# Minibinder designs against NfuA

The target is the Fe/S biogenesis protein NfuA from Planctomycetota, possibly a single domain of it.

Target sequence: MPTPAIDPALAHLEPHVRRVIDEFRPYILADGGDIEFLGIDARRMVRVRLKGACVGCPASFNTLQMGLERLMLAQVPSVRGVENSP

Starting binder sequence: NEEEEEDKAIEIILEIILRILDFLMDRIVRELRRRRENGEDDDEDERLRKALMFLLHLYFFFERMLRRVRRRRRQ

Modelled complex:
């Protein structure tokens, strides 16, 4: 039923992960994009989709993903990283 | 010309600033993860979190400036 695919053992992390995404979203919006939360997989990777963030520059997506990953790793120690699924 | 030399210098400076910010943010992330693994959730944890958010803001500010400079130099 929910669109996010969250490993059942990690379901308790969802509100914390969503909070980090919401804190980071203004940086993505400032670049003219948005972000969709896709889930948390068994590898403890937070899966997201960055939308319209790069105005002709793929490096912008990489920079945004790295910034989100830093914030995520700092705030939710149980996760191992963030993976963008275009 | 003088404009191109200024843009080269600005690009180098911005690259240095971003590298310093990368280093500082990575150290803060490591410390925050260490503190939370040890159950240290106190005033220092909050100060580090605020510092990380501040550095992140600066990072994107300068990164956008670098993108603009690189765009100018490509033309």
């Amino acid at each position: 039923m929910p669109t996010p695919a969250i490993d059942p053992a990690l379901a308790h992390l969802e509100p914390h992960v969503r909070r980090v995404i919401d804190e980071f979203r203004p940086y993505i919006l400032a670049d003219g994009g948005d972000i969709e939360f896709l889930g948390i997989d068994a590898r403890r990777m937070v899966r997201v989709r960055l939308k319209g963030a790069c105005v002709g520059c793929p490096a912008s997506f990489n920079t945004l993903q790295m910034g989100l990953e830093r914030l995520m790793l700092a705030q939710v120690p149980s996760v191992r990283g963030v993976e963008n699924s275009p | 010309n003088e404009e191109e030399e200024e843009d080269k210098a600005i690009e180098i400076i911005l690259e240095i600033i971003l590298r310093i910010l990368d280093f500082l943010m990575d150290r803060i992330v490591r410390e925050l993860r260490r503190r939370r693994e040890n159950g240290e959730d106190d005033d220092e944890d909050e100060r580090l979190r605020k510092a990380l958010m501040f550095l992140l803001h600066l990072y994107f500010f300068f990164e956008r400036m670098l993108r603009r400079v690189r765009r100018r130099r490509r033309q």

All structures and binding changes here are computational predictions, not experimental observations.

## Binder helix 2 and target D31

Y59N, R64N and R67G together — predicted call: much worse than the starting binder, which is the initial reference. In that binder, Y59 rests against target T63, while R64 and R67 both form salt bridges with target D31. The swaps remove both charges and put a helix-weakening glycine in helix 2. No reliable complex emerges, so their separate effects are unknown.

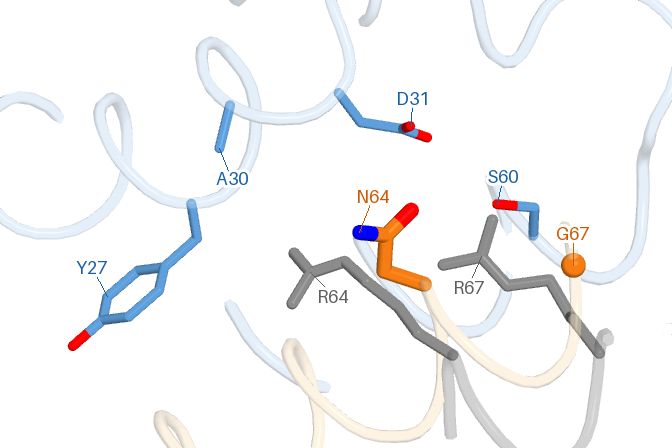
R64N and R67G near target Y27, A30, D31 and S60, with old side chains in gray, new ones in orange and target residues in blue. Throughout, dashed lines are the polar contacts of just the one model drawn; only those that persist from model to model count as bonds in the text.

If the binder takes on R36K, L56Y and Y59L, its engagement with the target will likely be severely impaired. In the reference, R36 hydrogen-bonds to the backbone of target Q75 and touches P77, L56 lies against target F24 and Y27, and Y59 meets target T63. Tyrosine at 56 may crowd the two target rings, but the placement is too uncertain to tell.

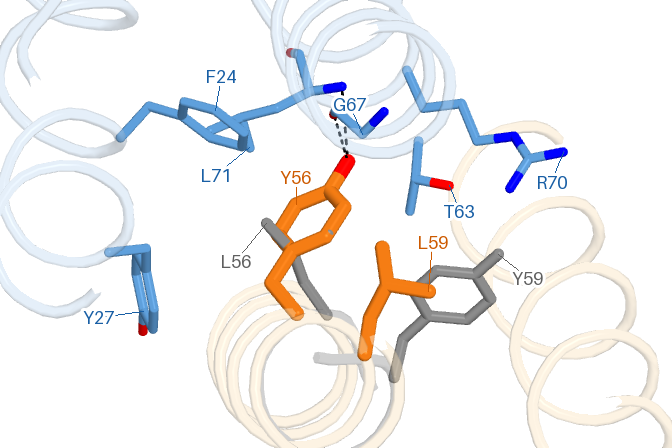
L56Y and Y59L with target F24, Y27, T63 and L71.

In the L56G/R64W/R67L variant, the binder's predicted hold on the target is far weaker. Glycine leaves no side chain to cover target F24 and Y27, and neither tryptophan nor leucine can pair with the charge of target D31. The model finds no convincing way to dock this design.

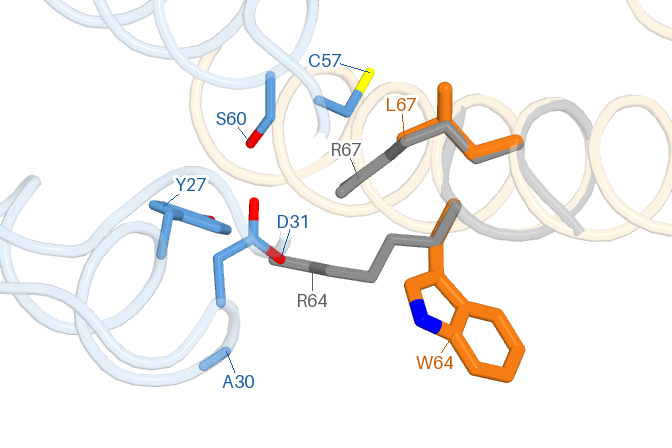
R67L and R64W, laid onto the reference pose, near target Y27, A30, D31 and S60.

In this binder, R67L alone is predicted to reduce binding. The salt bridge to target D31 gives way to a nonpolar contact with target A59. Elsewhere, binder L52 gains contact with target L71, M53 reaches target Y27, and E63 hydrogen-bonds to target T63. These gains apparently do not repay the lost charge pair.

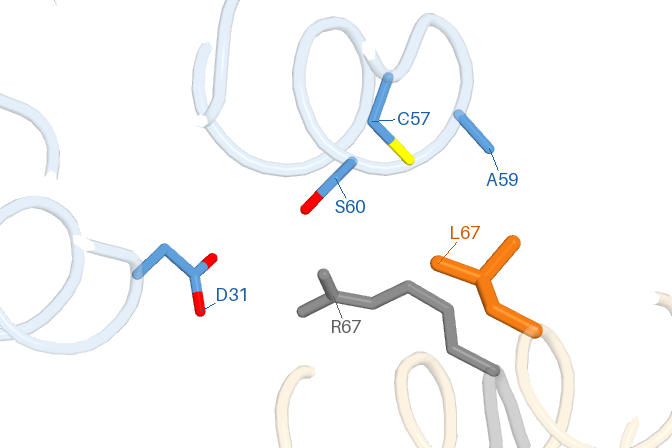
R67L with target D31, C57, A59 and S60.

## Around target R70 and S60

The modeled complex suggests that L56E, versus the reference, loosens binding. The glutamate leaves target F24 and Y27 for G67, R70 and L71, forming a salt bridge with R70. Meanwhile, binder D26 loses its own bridge to R70, and R33 loses a hydrogen bond to the target P77 backbone. The swap seems to trade one charge pair for another while giving up hydrophobic contact.

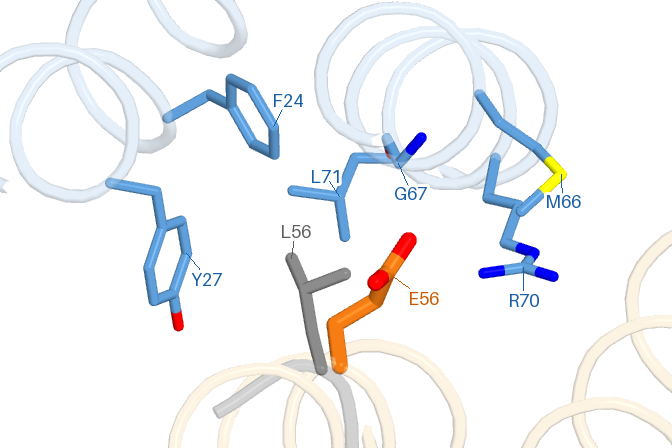
L56E with target F24, Y27, G67, R70 and L71.

In the R67K variant, the modeled interaction is weakened. Lysine keeps the positive charge but hydrogen-bonds to target S60 instead of pairing with D31, and binder L56 comes away from target F24 and Y27. Charge alone appears insufficient at binder position 67, where arginine's reach and broad guanidinium group probably matter.

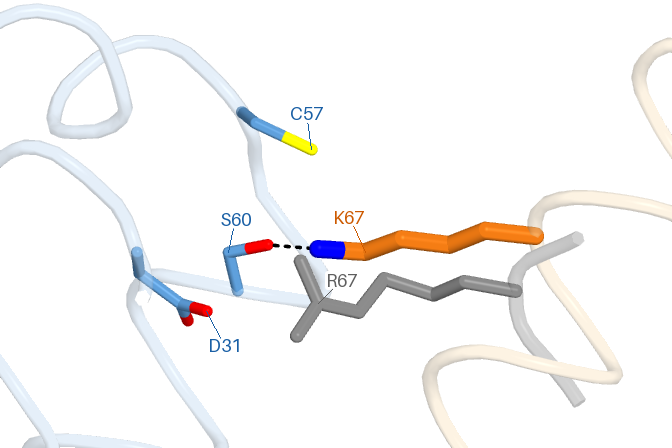
R67K with target D31, C57 and S60.

D26Y — predicted call: worse. The aspartate on helix 1 forms a salt bridge with target R70, whereas tyrosine finds no lasting partner. Neighboring binder M25 also loses touch with R70, suggesting that the acid helps hold this arginine against the helix.

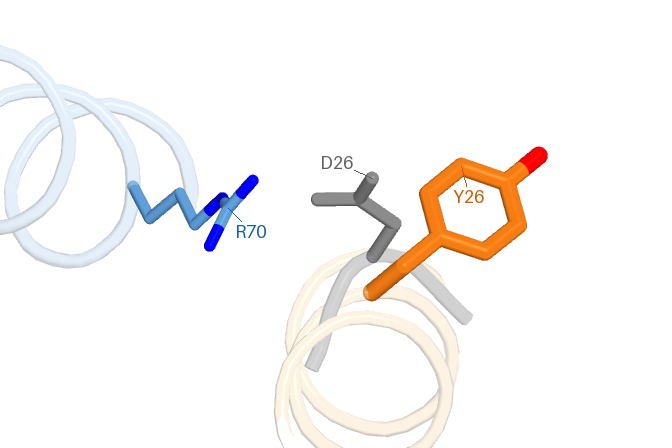
D26Y with target R70.

With Y59M, E63A and R64Q, the binder's engagement is expected to be badly impaired. These swaps alter two side chains that touch target T63, Y59 and E63, and neutralize one that pairs with target D31. The resulting complex is too uncertain to show which change matters most.

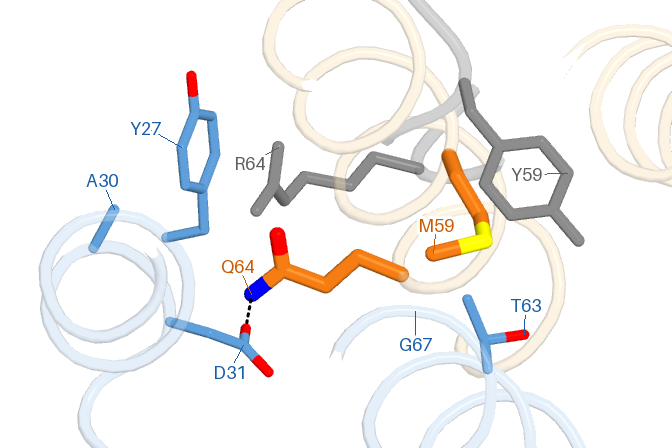
R64Q and Y59M with target Y27, A30, D31 and T63.

In the M25P/D26L/L52Y variant, the computed hold on the target is much weaker, with no dependable binding arrangement. In the reference, M25 and D26 both engage target R70, and L52 only grazes target L71 and A74. Proline probably disturbs helix 1, and leucine cannot replace the salt bridge, although neither effect is isolated here.

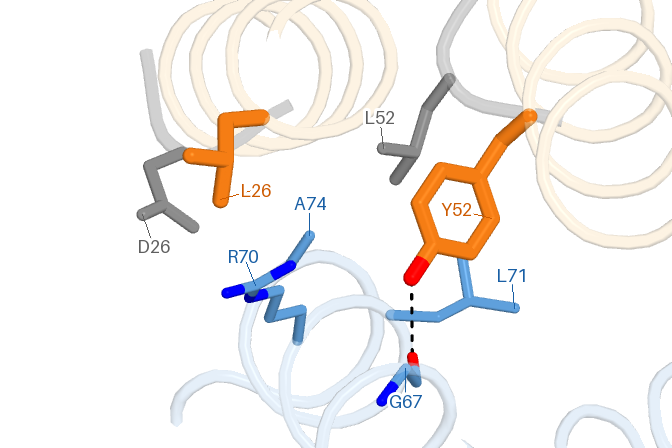
L52Y and D26L with target G67, R70, L71 and A74.

## Target T63, the aromatic patch and the P77 loop

In this binder, E63F is predicted to boost binding. Glutamate touches only target T63, while phenylalanine covers both T63 and S60, and binder M53 gains a contact with target E23. A broad, uncharged ring plausibly suits these small side chains better than a carboxylate that is costly to bury. This design becomes the reference.

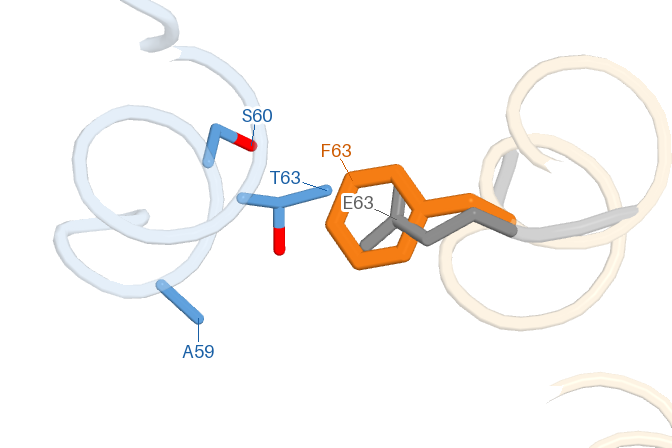
E63F with target A59, S60 and T63.

Modeling suggests that R33V, M53L and Y59T greatly loosen binding relative to the new reference. R33 hydrogen-bonds to the target backbone at L73, P77 and V79, which valine cannot do with its short, nonpolar side chain. L53 gives up methionine's contact with target L71 and only brushes E23 and Y27, while T59 scarcely reaches target T63. Binder F60 also leaves T63, R64 loses target D31, and R67 loses target S60, so the losses span both helices.

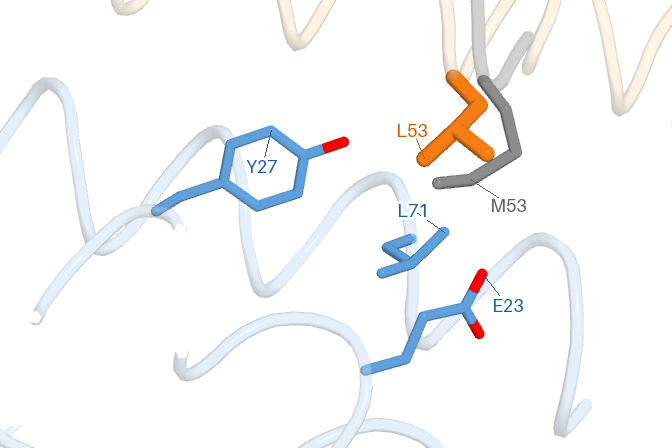
M53L with target E23, Y27 and L71.

In the M53S/F60A/R64M variant, the predicted interaction is greatly weakened. The reference has M53 against target E23 and L71, F60 among target F24, Y27, T63 and L64, and R64 paired with target D31. None of the replacements keeps a stable contact. The binder moves, with R33 leaving target L73 for a salt bridge to E69, and R36 reaching target R44 and L73. These helix 1 contacts apparently cannot make up for the losses on helix 2.

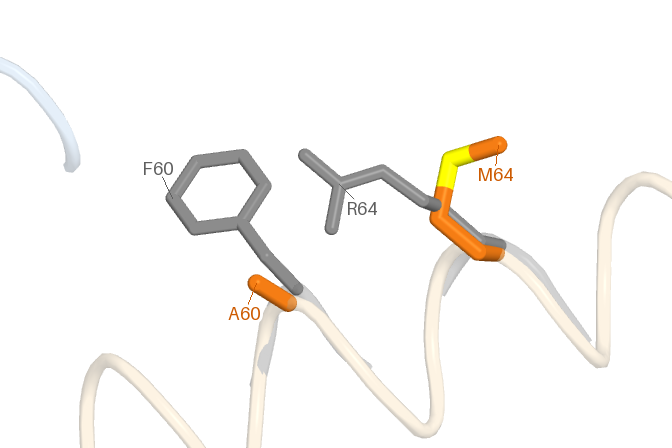
F60A and R64M, with the old binder laid onto the new pose and no target residue close enough to draw.

R33W, F60V and R64S — predicted call: much worse. The swaps replace the arginine that bonds to the backbone around target P77, shrink the ring beside target F24 and Y27, and remove a partner of target D31. With three regions changed and no trustworthy complex, the cause remains open.

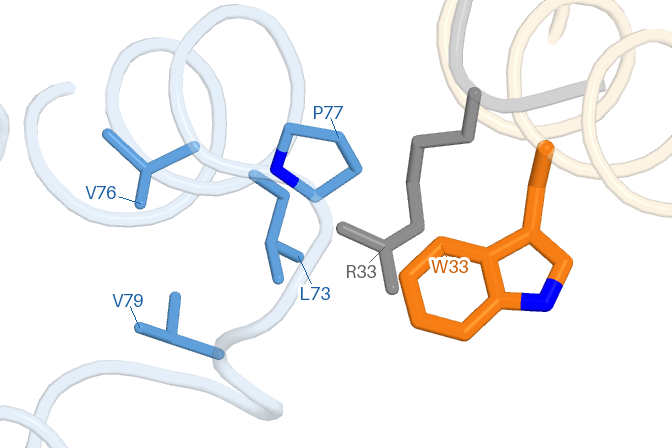
R33W with target L73, V76, P77 and V79.

If the binder takes on D22E, F60W and R67Y, its engagement will likely be sharply impaired. Glutamate keeps the charge that D22 offers target R70, but tryptophan adds bulk beside target F24 and Y27, and tyrosine cannot reproduce the R67 salt bridge to target D31. Crowding and lost charge are both plausible, though the model cannot place this binder with any certainty.

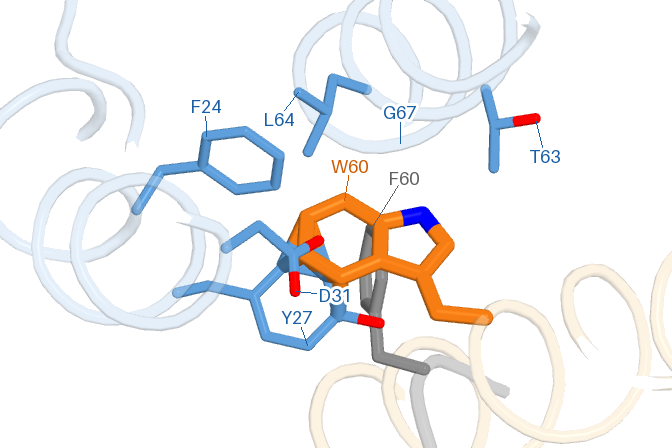
F60W with target F24, Y27, T63 and L64.

In the R33F/L56I/F63S variant, the expected hold is far weaker. Phenylalanine at 33 cannot donate arginine's hydrogen bonds to the target backbone, isoleucine reshapes the contact with target F24 and Y27, and serine removes the ring over target S60 and T63. No well-defined complex is available to separate these effects.

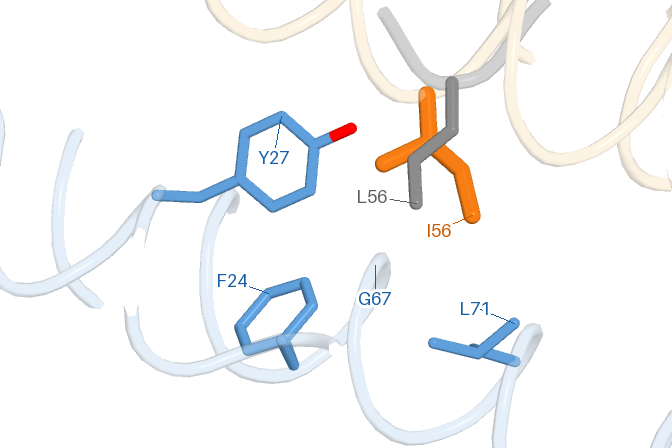
L56I with target F24, Y27, G67 and L71.

In this binder, M53S, L56V and F60A are predicted to boost binding greatly. S53 trades contacts with target E23 and L71 for a hydrogen bond to Q75. V56 keeps target F24 and exchanges Y27 for R70 and L71, while A60 retains only target Y27. Binder R33 bonds to the target backbone at R80 and lets go of the one at L73, R49 engages target A74, and D26 and V29 lose target R70.

The smaller side chains may let helix 2 settle differently. M53S and F60A fare poorly alongside R64M on the same reference, so their value appears to depend on the accompanying swap. This design is the new reference.

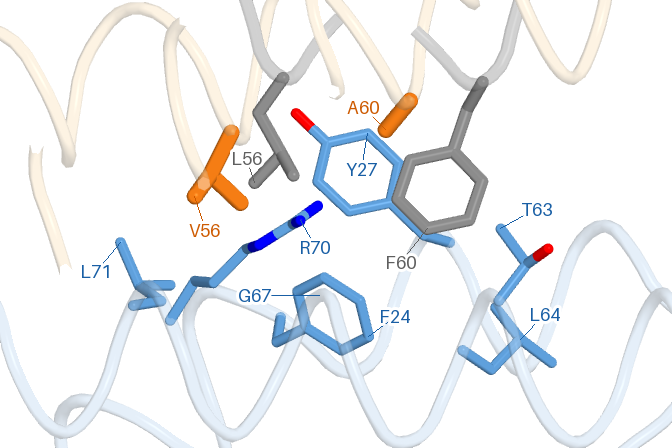
L56V and F60A with target F24, Y27, R70 and L71.

## Along the helix 2 face

The modeled complex suggests that R36K, L52F and F63I substantially loosen binding. The binder adopts another orientation. K36 bonds to the backbone of target Q75 instead of P77, F52 moves from target R70 and A74 to G67, R70 and L71, and I63 touches target A59 instead of T63. The larger ring at 52 or the lost ring at 63 could drive this rearrangement.

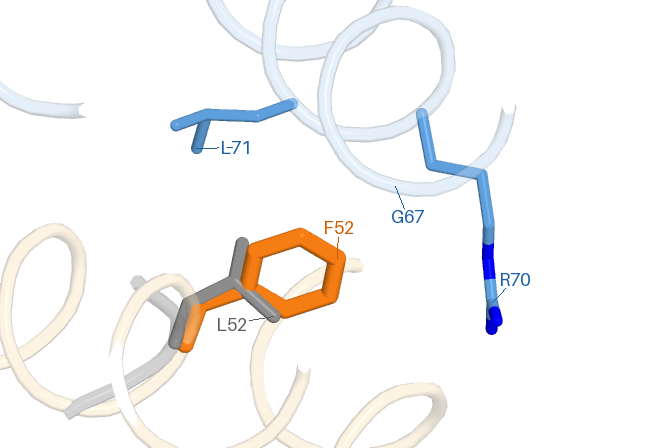
L52F, with the old binder laid onto the new pose, near target G67, R70 and L71.

In the L52R/V56Y/F63W variant, the computed interaction is far weaker, and no credible docking results. All three side chains grow. Arginine brings a like charge to the spot where L52 meets target R70 and A74. Tyrosine may overfill the V56 site by target F24, R70 and L71, and tryptophan enlarges the ring at target T63.

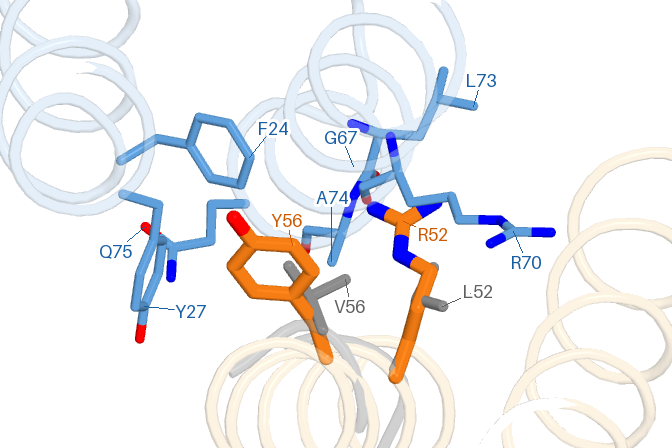
V56Y and L52R, laid onto the reference pose, near target F24, Y27, R70 and A74.

D7L, Y59H and R64M — predicted call: better. Binder position 7 stays clear of the target with either residue, and H59 has less contact with target T63 than tyrosine does. In the reference, R64 no longer pairs with target D31 and only skims A30, whereas M64 lies against both. Binder D26 regains its salt bridge to target R70, and V56 adds target G67. Methionine may suit this arrangement because there is no longer a bridge at 64 to lose, but no swap can be credited alone. All three are kept.

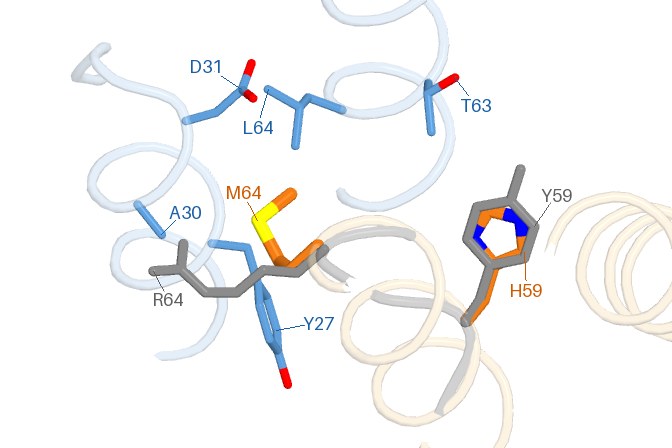
R64M and Y59H with target Y27, A30, D31 and T63.

## The interface as a whole

The best design carries D7L, M53S, L56V, Y59H, F60A, E63F and R64M. Its modeled interface is confident, and it is predicted to bind far better than the starting binder.

Final binder sequence: NEEEEELKAIEIILEIILRILDFLMDRIVRELRRRRENGEDDDEDERLRKALSFLVHLHAFFFMMLRRVRRRRRQ

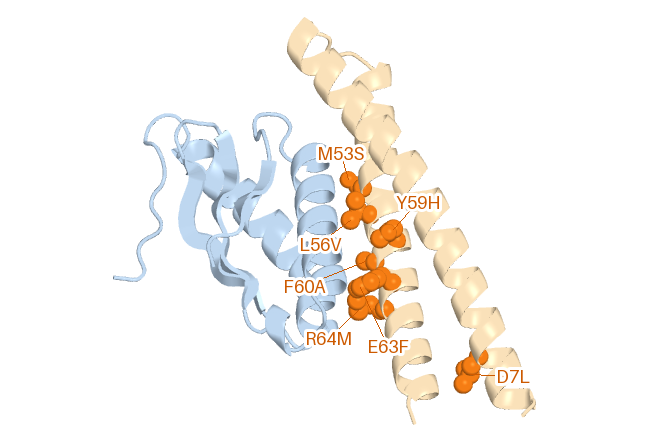
The final complex, with the target in pale blue, the binder in pale orange and side chains that differ from the start as orange spheres.

On helix 2, the predictions favor compact nonpolar side chains over target F24, Y27, L71 and A74, supplied by binder L52, V56 and A60 in combination with a small S53. Binder H57 adds hydrogen bonds to target E23 and Y27. Farther along, they favor phenylalanine at binder 63 over target S60 and T63, and arginine at binder 67 for target D31. Methionine at binder 64 fits against target A30 and D31 in the final arrangement.

On helix 1, they favor acidic D22 and D26, with M25 alongside, around target R70. Binder R33 and R36 provide long hydrogen-bond donors for the target backbone at R80 and V79.

The predictions argue against glutamate at binder 56, tyrosine at 26, and leucine or lysine at 67. Larger side chains at binder 52, 56 and 60, replacements for R33, and proline or glycine within the helices also look unfavorable, though that evidence comes only from combined swaps.